The target is a bacterial cupin type-1 domain-containing protein. Its binding site spans strands and neighbouring loops, mixing polar side chains with aromatic, leucine and proline surfaces.

Target sequence: MKNIVCENEVEVQHLPGRDLQWLFTPEQNVSEAFSMNVVVIKPGCTVTPAHSHPEKEEVIYIVDGSGKTYINGYIYDVCKGTAVLFPKKSIHMLRNTGEVDMKVVCFFTPQATLADYEFHEQVVFPE

The starting design is a helical minibinder of 77 residues: GAKKFKSYEEMSELVDKLLEKYANDPEAYAEAIVEVLRVNAGSQYGYTAMQQVAYGLRNDPEYFREFLKAFNELKKQ

Predicted complex (target, then binder):
Amino acid sequence: MKNIVCENEVEVQHLPGRDLQWLFTPEQNVSEAFSMNVVVIKPGCTVTPAHSHPEKEEVIYIVDGSGKTYINGYIYDVCKGTAVLFPKKSIHMLRNTGEVDMKVVCFFTPQATLADYEFHEQVVFPE
Amino acid sequence: GAKKFKSYEEMSELVDKLLEKYANDPEAYAEAIVEVLRVNAGSQYGYTAMQQVAYGLRNDPEYFREFLKAFNELKKQ
Repeated sequence: MKNIVCENEVEVQHLPGRDLQWLFTPEQNVSEAFSMNVVVIKPGCTVTPAHSHPEKEEVIYIVDGSGKTYINGYIYDVCKGTAVLFPKKSIHMLRNTGEVDMKVVCFFTPQATLADYEFHEQVVFPE
Repeated sequence: GAKKFKSYEEMSELVDKLLEKYANDPEAYAEAIVEVLRVNAGSQYGYTAMQQVAYGLRNDPEYFREFLKAFNELKKQ
């Protein structure tokens, strides 16, 4: 069991358009209350399709970069220092509209399950 | 049966192979993916498997729609 994790110690999952590292997961049995990851989104890329989490809240914090987020039909600008709350059941997306990598810390509470994913493939950012 | 993944590469390879196997049968693909996710619940790789699935289906909206219909019904069970 580890209470301290450095990003350099964590496997990078190379998803299309973004890299993801899980810092705390249920299998690590370190926290019962939340899961935590770090995501780096390439310029011009969007976390798609739009999705919602019926049984959990998600909080993200923008460490660097800038972009747009979609929350239930509303679009907001986000940048370094911005915190975003995605309530339970909210339909959301995040897009890097900048020219540099967008680094985001993500928290999920309670921990993710299969039932926590609903995809909404028709929901897109306006051009 | 499905096994717990030990790496992102292992998960990604299986998800892609299953799509190739069931390329003409979105219901069968959904059945296979639900089983994978049930075995890998709580795992970092189970979480990202859904992202891998969505990426694989991104350019075939009719298949994706039929997959989601079956997937959403199956996960209720």

All structures and outcomes here are computed, and none has been tested experimentally. Each candidate is made from, and compared with, the current lead, initially the starting design. Residues belong to the binder unless labelled as the target's.

## Candidate 1

What do p.Tyr8Ser and p.Ala41Ile do?

Prediction: The modelled interface improves, and this becomes the current lead. In helix 1, Ser8 gives up tyrosine's contacts with target His14 and Leu15 but keeps the backbone hydrogen bond to target Glu11, which needs no large side chain. Loop residue Ile41 grazes target Leu114, while Met50 gains contacts with target Leu114 and Tyr117. Added hydrophobic packing may explain the gain, though neither edit is tested alone.

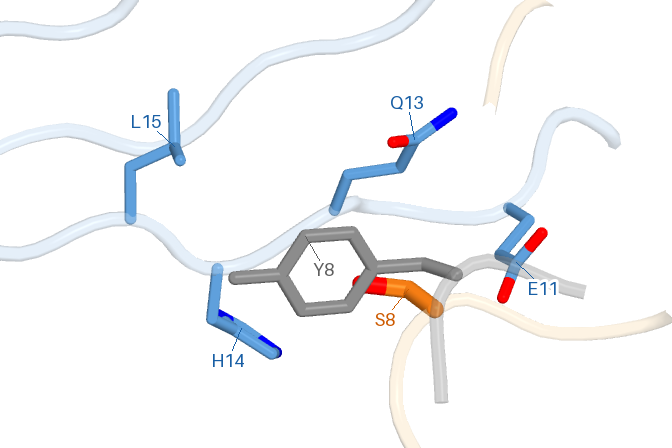
p.Tyr8Ser beside target Glu11, Gln13, His14 and Leu15, with the old side chain gray, the new one orange and target residues blue. These views use one predicted model apiece and draw its polar contacts as dashes; the text goes by what most predictions agree on, which may be fewer bonds.

## Candidate 2

How do p.Gly56Ala and p.Arg58Gln, both in helix 3, fare?

Prediction: The candidate outperforms the current lead in silico, and both edits stay. Arg58 only brushes target Thr48 and Pro49, whereas Gln58 rests against both and hydrogen-bonds to the threonine. The shorter, neutral amide may fit this loop better. Ala56 makes no lasting target contact, but alanine generally stabilises a helix relative to glycine.

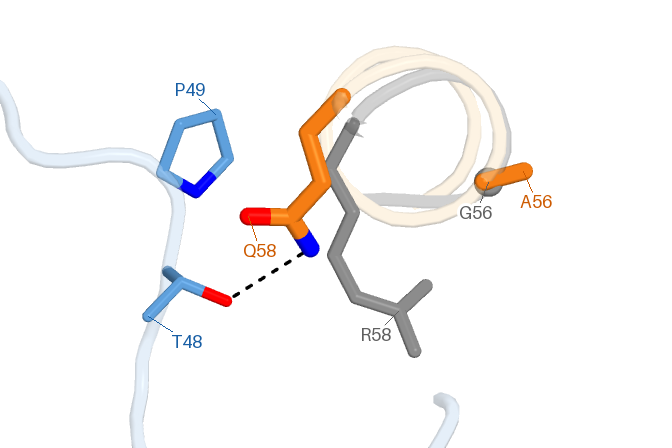
p.Arg58Gln and p.Gly56Ala with target Thr48 and Pro49.

## Candidate 3

What follows from p.Val39Glu in helix 2 and p.Leu57Ala in helix 3?

Prediction: This is a poorer predicted binder and is set aside. Neither position steadily touches the target before or after, so contacts do not explain the result. Losing two hydrophobic side chains might loosen the binder's own fold.

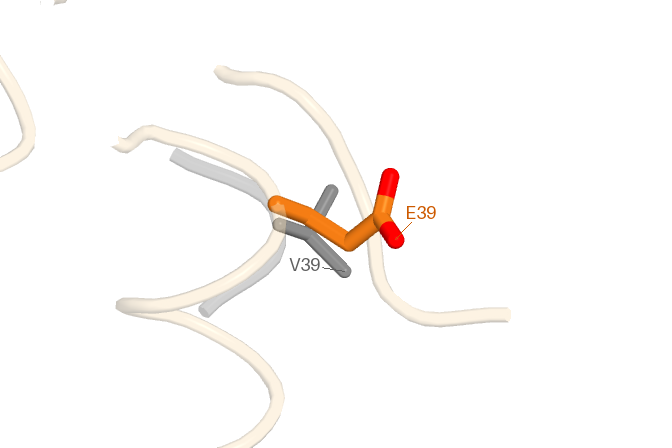
p.Val39Glu, with no target residue near enough to draw.

## Candidate 4

What happens with p.Gly42Tyr in a loop and p.Gln44Lys in helix 3?

Prediction: The modelled interface deteriorates sharply, so the current lead stands. Lys44 trades glutamine's hydrogen bonds to target Gln13 and Glu27 for a salt bridge with target Glu11 and a backbone bond to target Trp22. Tyr42 reaches target Pro26, but Met50, Leu68 and Phe71 each lose packing elsewhere. The new contacts may come at the expense of the wider fit.

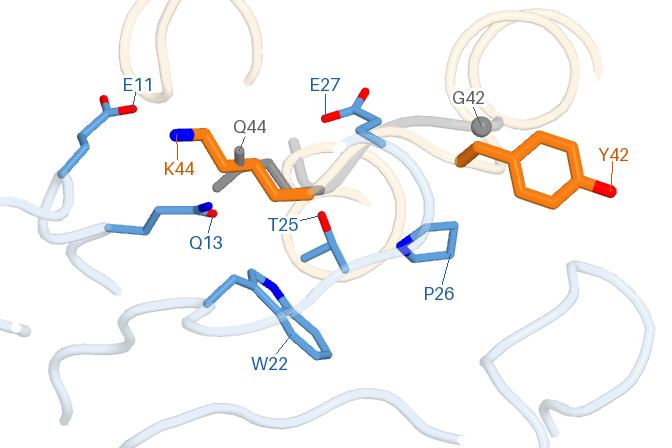
p.Gln44Lys and p.Gly42Tyr among target Glu11, Gln13, Trp22, Pro26 and Glu27.

## Candidate 5

How does helix 3 respond to p.Gln51Leu and p.Ala54Pro?

Prediction: The pair is predicted to weaken binding greatly and is dropped. Leu51 meets target Leu15 but loses glutamine's hydrogen bond to target Arg18 and its contact with target Tyr117. Pro54 still touches target Pro49 and Phe119, yet proline lacks a backbone amide hydrogen and may distort the helix.

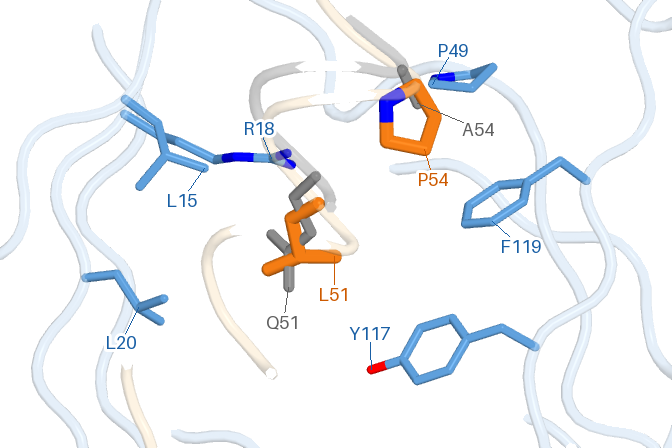
p.Gln51Leu and p.Ala54Pro with target Leu15, Arg18, Pro49, Tyr117 and Phe119.

## Candidate 6

What is the effect of p.Gln44Glu, p.Phe64Ser and p.Lys75Tyr?

Prediction: The candidate underperforms badly in silico and is discarded. It cannot be placed reliably on the target, so its contacts are unknown. In the current lead's helix 4, Phe64 lies against target Pro49 and Glu121, and Lys75 bonds to the backbone of target Tyr117. The edits may disrupt these anchors, while Glu44 could repel target Glu11 and Glu27.

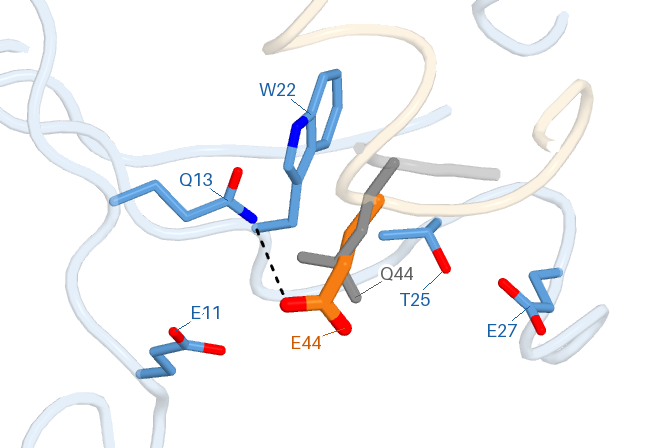
p.Gln44Glu with target Glu11, Gln13, Trp22 and Glu27.

## Candidate 7

What comes of p.Asp16Glu, p.Thr48Ser and p.Gln52Tyr?

Prediction: This is a better predicted binder and becomes the current lead. In helix 3, Ser48 keeps threonine's hydrogen bond to target Gln13 while shedding its packing on target Gln13 and Leu15. Gln52 only skims target Leu15, whereas Tyr52 settles against target Pro16. Aromatic rings pair well with proline, which may contribute here. Position 16, in helix 1, has no steady target contact either way.

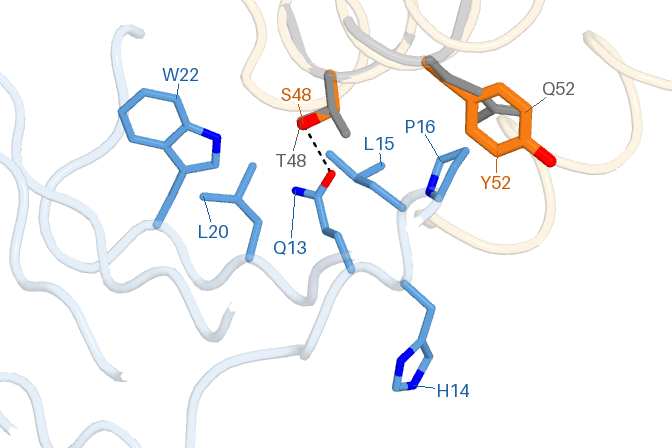
p.Thr48Ser and p.Gln52Tyr near target Gln13, Leu15 and Pro16.

## Candidate 8

What do p.Leu74Phe and p.Lys75Pro do in helix 4?

Prediction: They are predicted to be strongly deleterious and are not kept. Phe74 makes fuller contact with target Leu114 than leucine does, but Pro75 loses the hydrogen bond to the backbone of target Tyr117. That loss, or a proline-distorted helix end, may outweigh the new bond from Lys76 to the backbone of target Ala115.

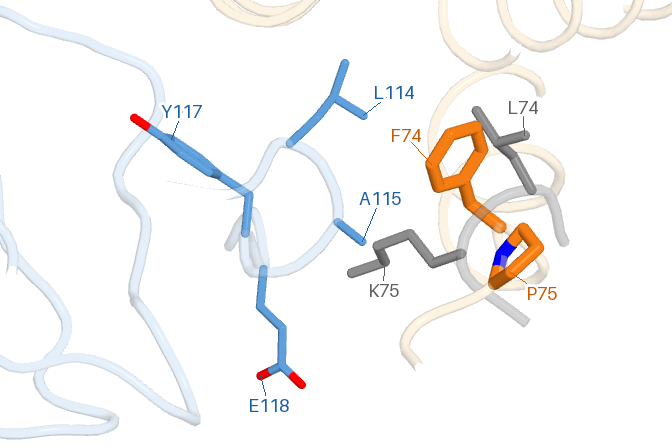
p.Lys75Pro and p.Leu74Phe beside target Leu114, Ala115 and Tyr117.

## Candidate 9

How do p.Tyr45Asn and p.Met50Gln in helix 3 compare with the current lead?

Prediction: They give a much poorer predicted binder, with no dependable placement, and are dropped. In the current lead, Tyr45 hydrogen-bonds to target Glu11, and Met50 nestles among target Leu114, Tyr117 and Phe119. Asparagine may be too short for the first role, and glutamine too polar for the second.

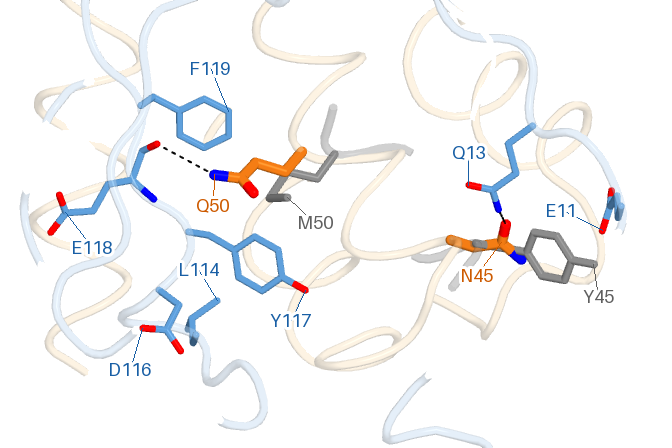
p.Met50Gln and p.Tyr45Asn with target Glu11, Gln13, Leu114, Tyr117 and Phe119.

## Candidate 10

What results from p.Ser8Tyr, p.Gln44Lys and p.Tyr52Gln?

Prediction: The modelled interface deteriorates, and the current lead remains. Tyr8 adds packing on target Glu11 and Val12, but position 52 leaves target Pro16 for target Leu15. Lys44 reaches target Pro26 while losing the bond to target Gln13 and contact with target Trp22. Any of these changes could contribute.

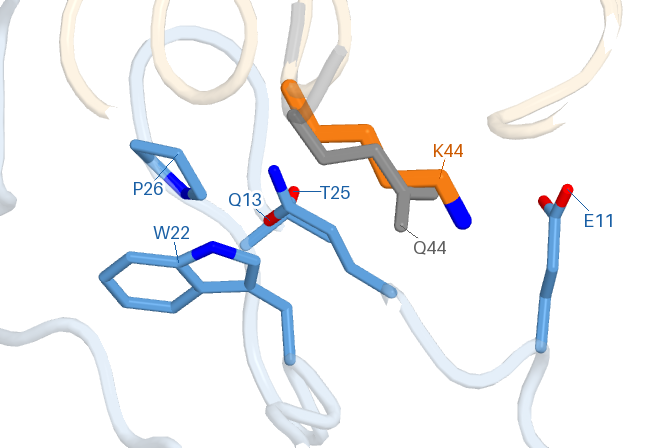
p.Gln44Lys with target Gln13, Trp22, Thr25 and Pro26.

## Candidate 11

What about p.Ser8Tyr and p.Tyr52Gln by themselves?

Prediction: This pair also underperforms in silico and is set aside, so the previous decline does not require Lys44. Position 52 again leaves target Pro16. As Tyr8 spreads over target Glu11 and Val12, Tyr45 loses packing and Gln44 loses its bond to target Gln13, suggesting crowding along this stretch.

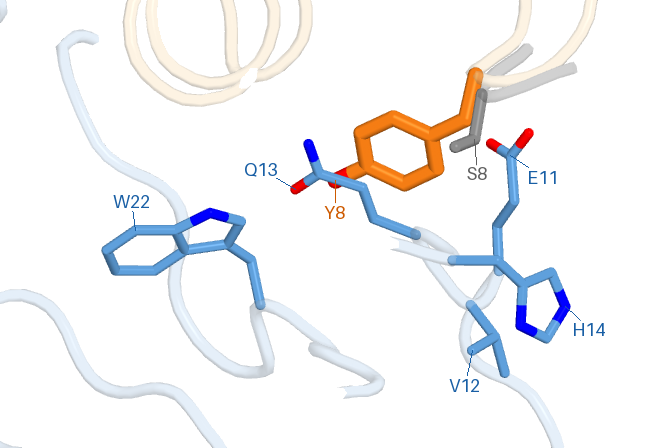
p.Ser8Tyr beside target Glu11, Val12 and Gln13.

## Candidate 12

How do p.Gln44Lys, p.Gln51His and p.Gln58Glu fare together?

Prediction: They are predicted to weaken binding severely and are discarded. No reliable binding arrangement emerges. In the current lead, Gln44 and Gln58 hydrogen-bond to target Gln13 and Thr48 respectively, and Gln51 lies against target Tyr117. Neutral amides, which both donate and accept hydrogen bonds, may suit this face of helix 3 better than the replacements.

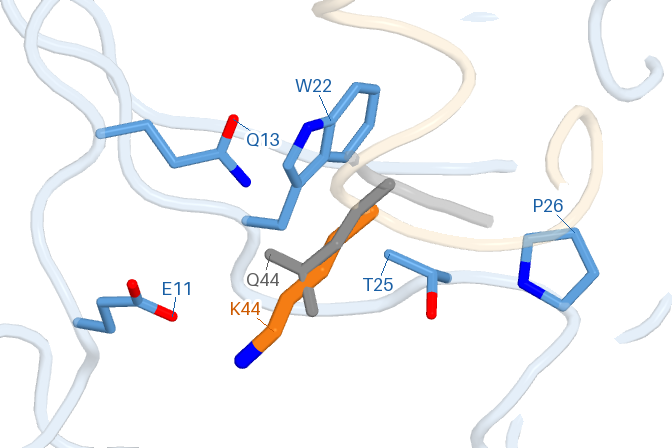
p.Gln44Lys among target Glu11, Gln13, Trp22 and Thr25.

## Candidate 13

What happens with p.Ser43Lys in a loop and p.Phe67Gln in helix 4?

Prediction: The result is a far poorer predicted binder, which cannot be positioned with confidence and is dropped. In the current lead, Ser43 only grazes target Glu27, as Phe67 does target Phe119, so contacts explain little. Phe67 might instead support the binder's core.

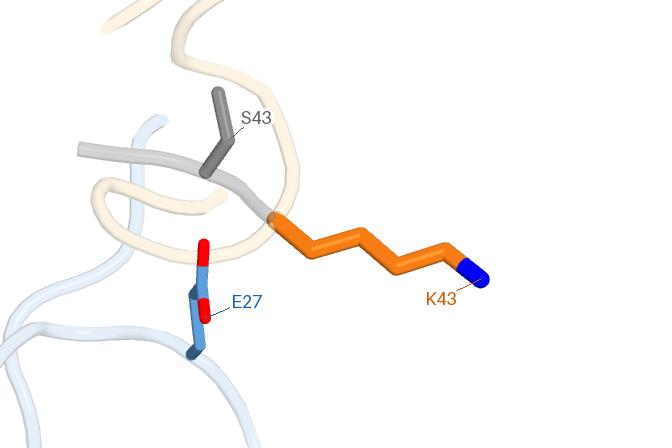
p.Ser43Lys near target Glu27, with the candidate laid onto the current lead's pose.

## Candidate 14

What do p.Leu14Glu in helix 1 and p.Glu66Phe in helix 4 change?

Prediction: The pair is predicted to be deleterious and is not carried forward. Neither position has a lasting target contact in either design, leaving no explanation at the interface. A charge replacing leucine could disturb packing between the binder's helices.

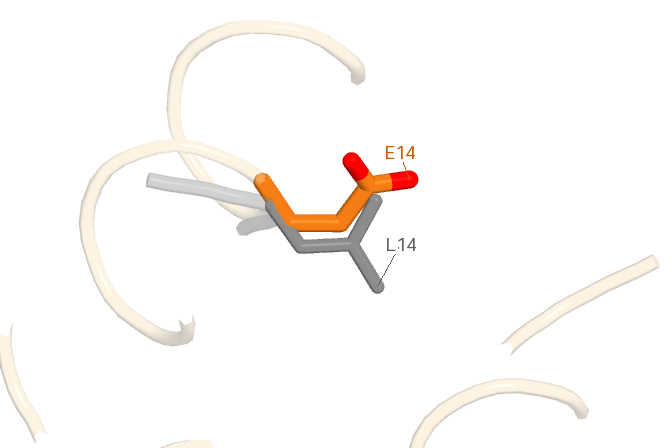
p.Leu14Glu, with no target residue close enough to show.

## Candidate 15

What is the effect of p.Gln51Phe and p.Ala54Tyr in helix 3?

Prediction: The modelled interface deteriorates greatly, and the current lead stands. Phe51 keeps contact with target Tyr117 and adds target Leu15, Pro49 and Phe119, while Tyr54 exchanges target Phe119 for target Glu121. However, Gln58 loses its hold on target Thr48. Two bulky rings may prevent the helix from seating closely.

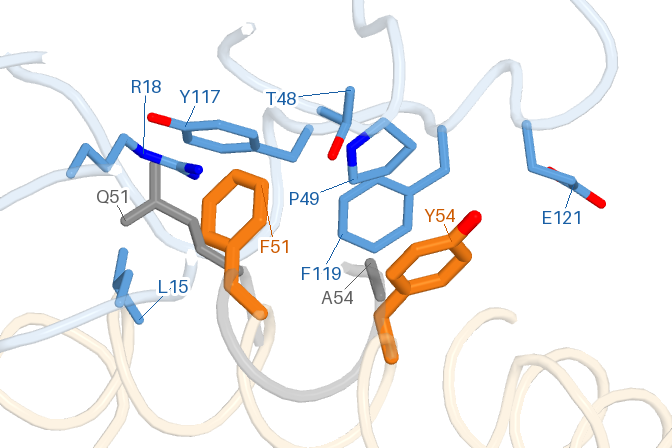
p.Gln51Phe and p.Ala54Tyr with target Leu15, Thr48, Pro49, Tyr117, Phe119 and Glu121.

## Candidate 16

What follows from p.Gln44Gly in helix 3 and p.Phe64Leu in helix 4?

Prediction: The candidate underperforms by a wide margin in silico and is discarded. Lacking a side chain, Gly44 loses the hydrogen bond to target Gln13 and scarcely meets target Trp22. Leu64 retains contact with target Glu121 but no longer reaches target Pro49. Either loss could matter, as could glycine's flexibility.

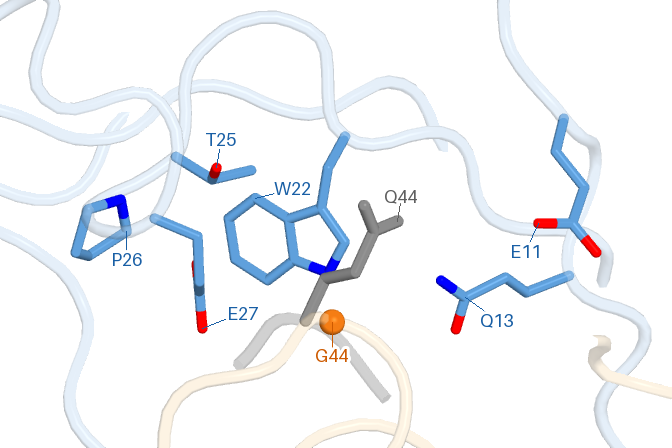
p.Gln44Gly with target Gln13, Trp22, Thr25 and Glu27.

## The final design

Candidate 7 is the best overall and a far better predicted binder than the start, with a confidently modelled interface. It carries p.Tyr8Ser, p.Asp16Glu, p.Ala41Ile, p.Thr48Ser, p.Gln52Tyr, p.Gly56Ala and p.Arg58Gln.

Final sequence: GAKKFKSSEEMSELVEKLLEKYANDPEAYAEAIVEVLRVNIGSQYGYSAMQYVAYALQNDPEYFREFLKAFNELKKQ

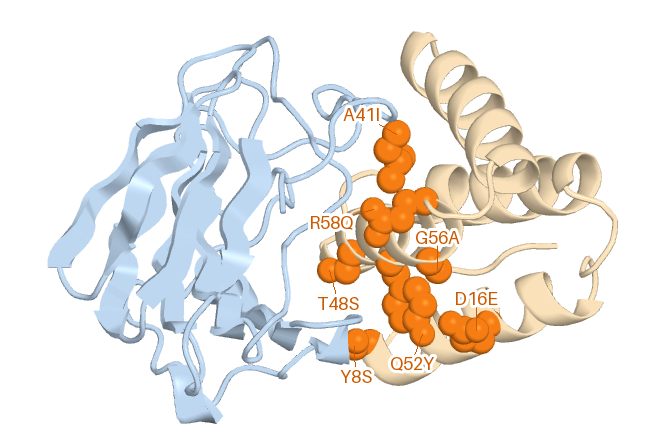
The whole final complex, with the target pale blue, the binder pale orange and side chains that differ from the start as orange spheres.

## What this target wants

Every candidate combines edits, so preferences at single positions are inferences. The predictions favor an interface carried by helix 3, with neutral hydrogen-bonding side chains facing polar partners: Gln44 and Ser48 for target Gln13, Tyr45 for target Glu11, and Gln58 for target Thr48. A small residue at position 8 appears to leave room for its neighbours.

They also favor hydrophobic cover from Tyr47 and Met50 across target Trp22, Leu114, Tyr117 and Phe119, with Tyr52 and Tyr55 on target Pro16. Gln51 and a compact Ala54 complete this face. Helix 4 adds packing through Phe64, Leu68 and Phe71, and a hydrogen bond from Lys75 to the target backbone.

The predictions argue against replacing Gln44 or Gln51, putting proline in the contacting helices, crowding positions 51 and 54 with rings, or making the binder's hydrophobic residues polar in helices 2 to 4 or at Leu14, even where they hardly meet the target.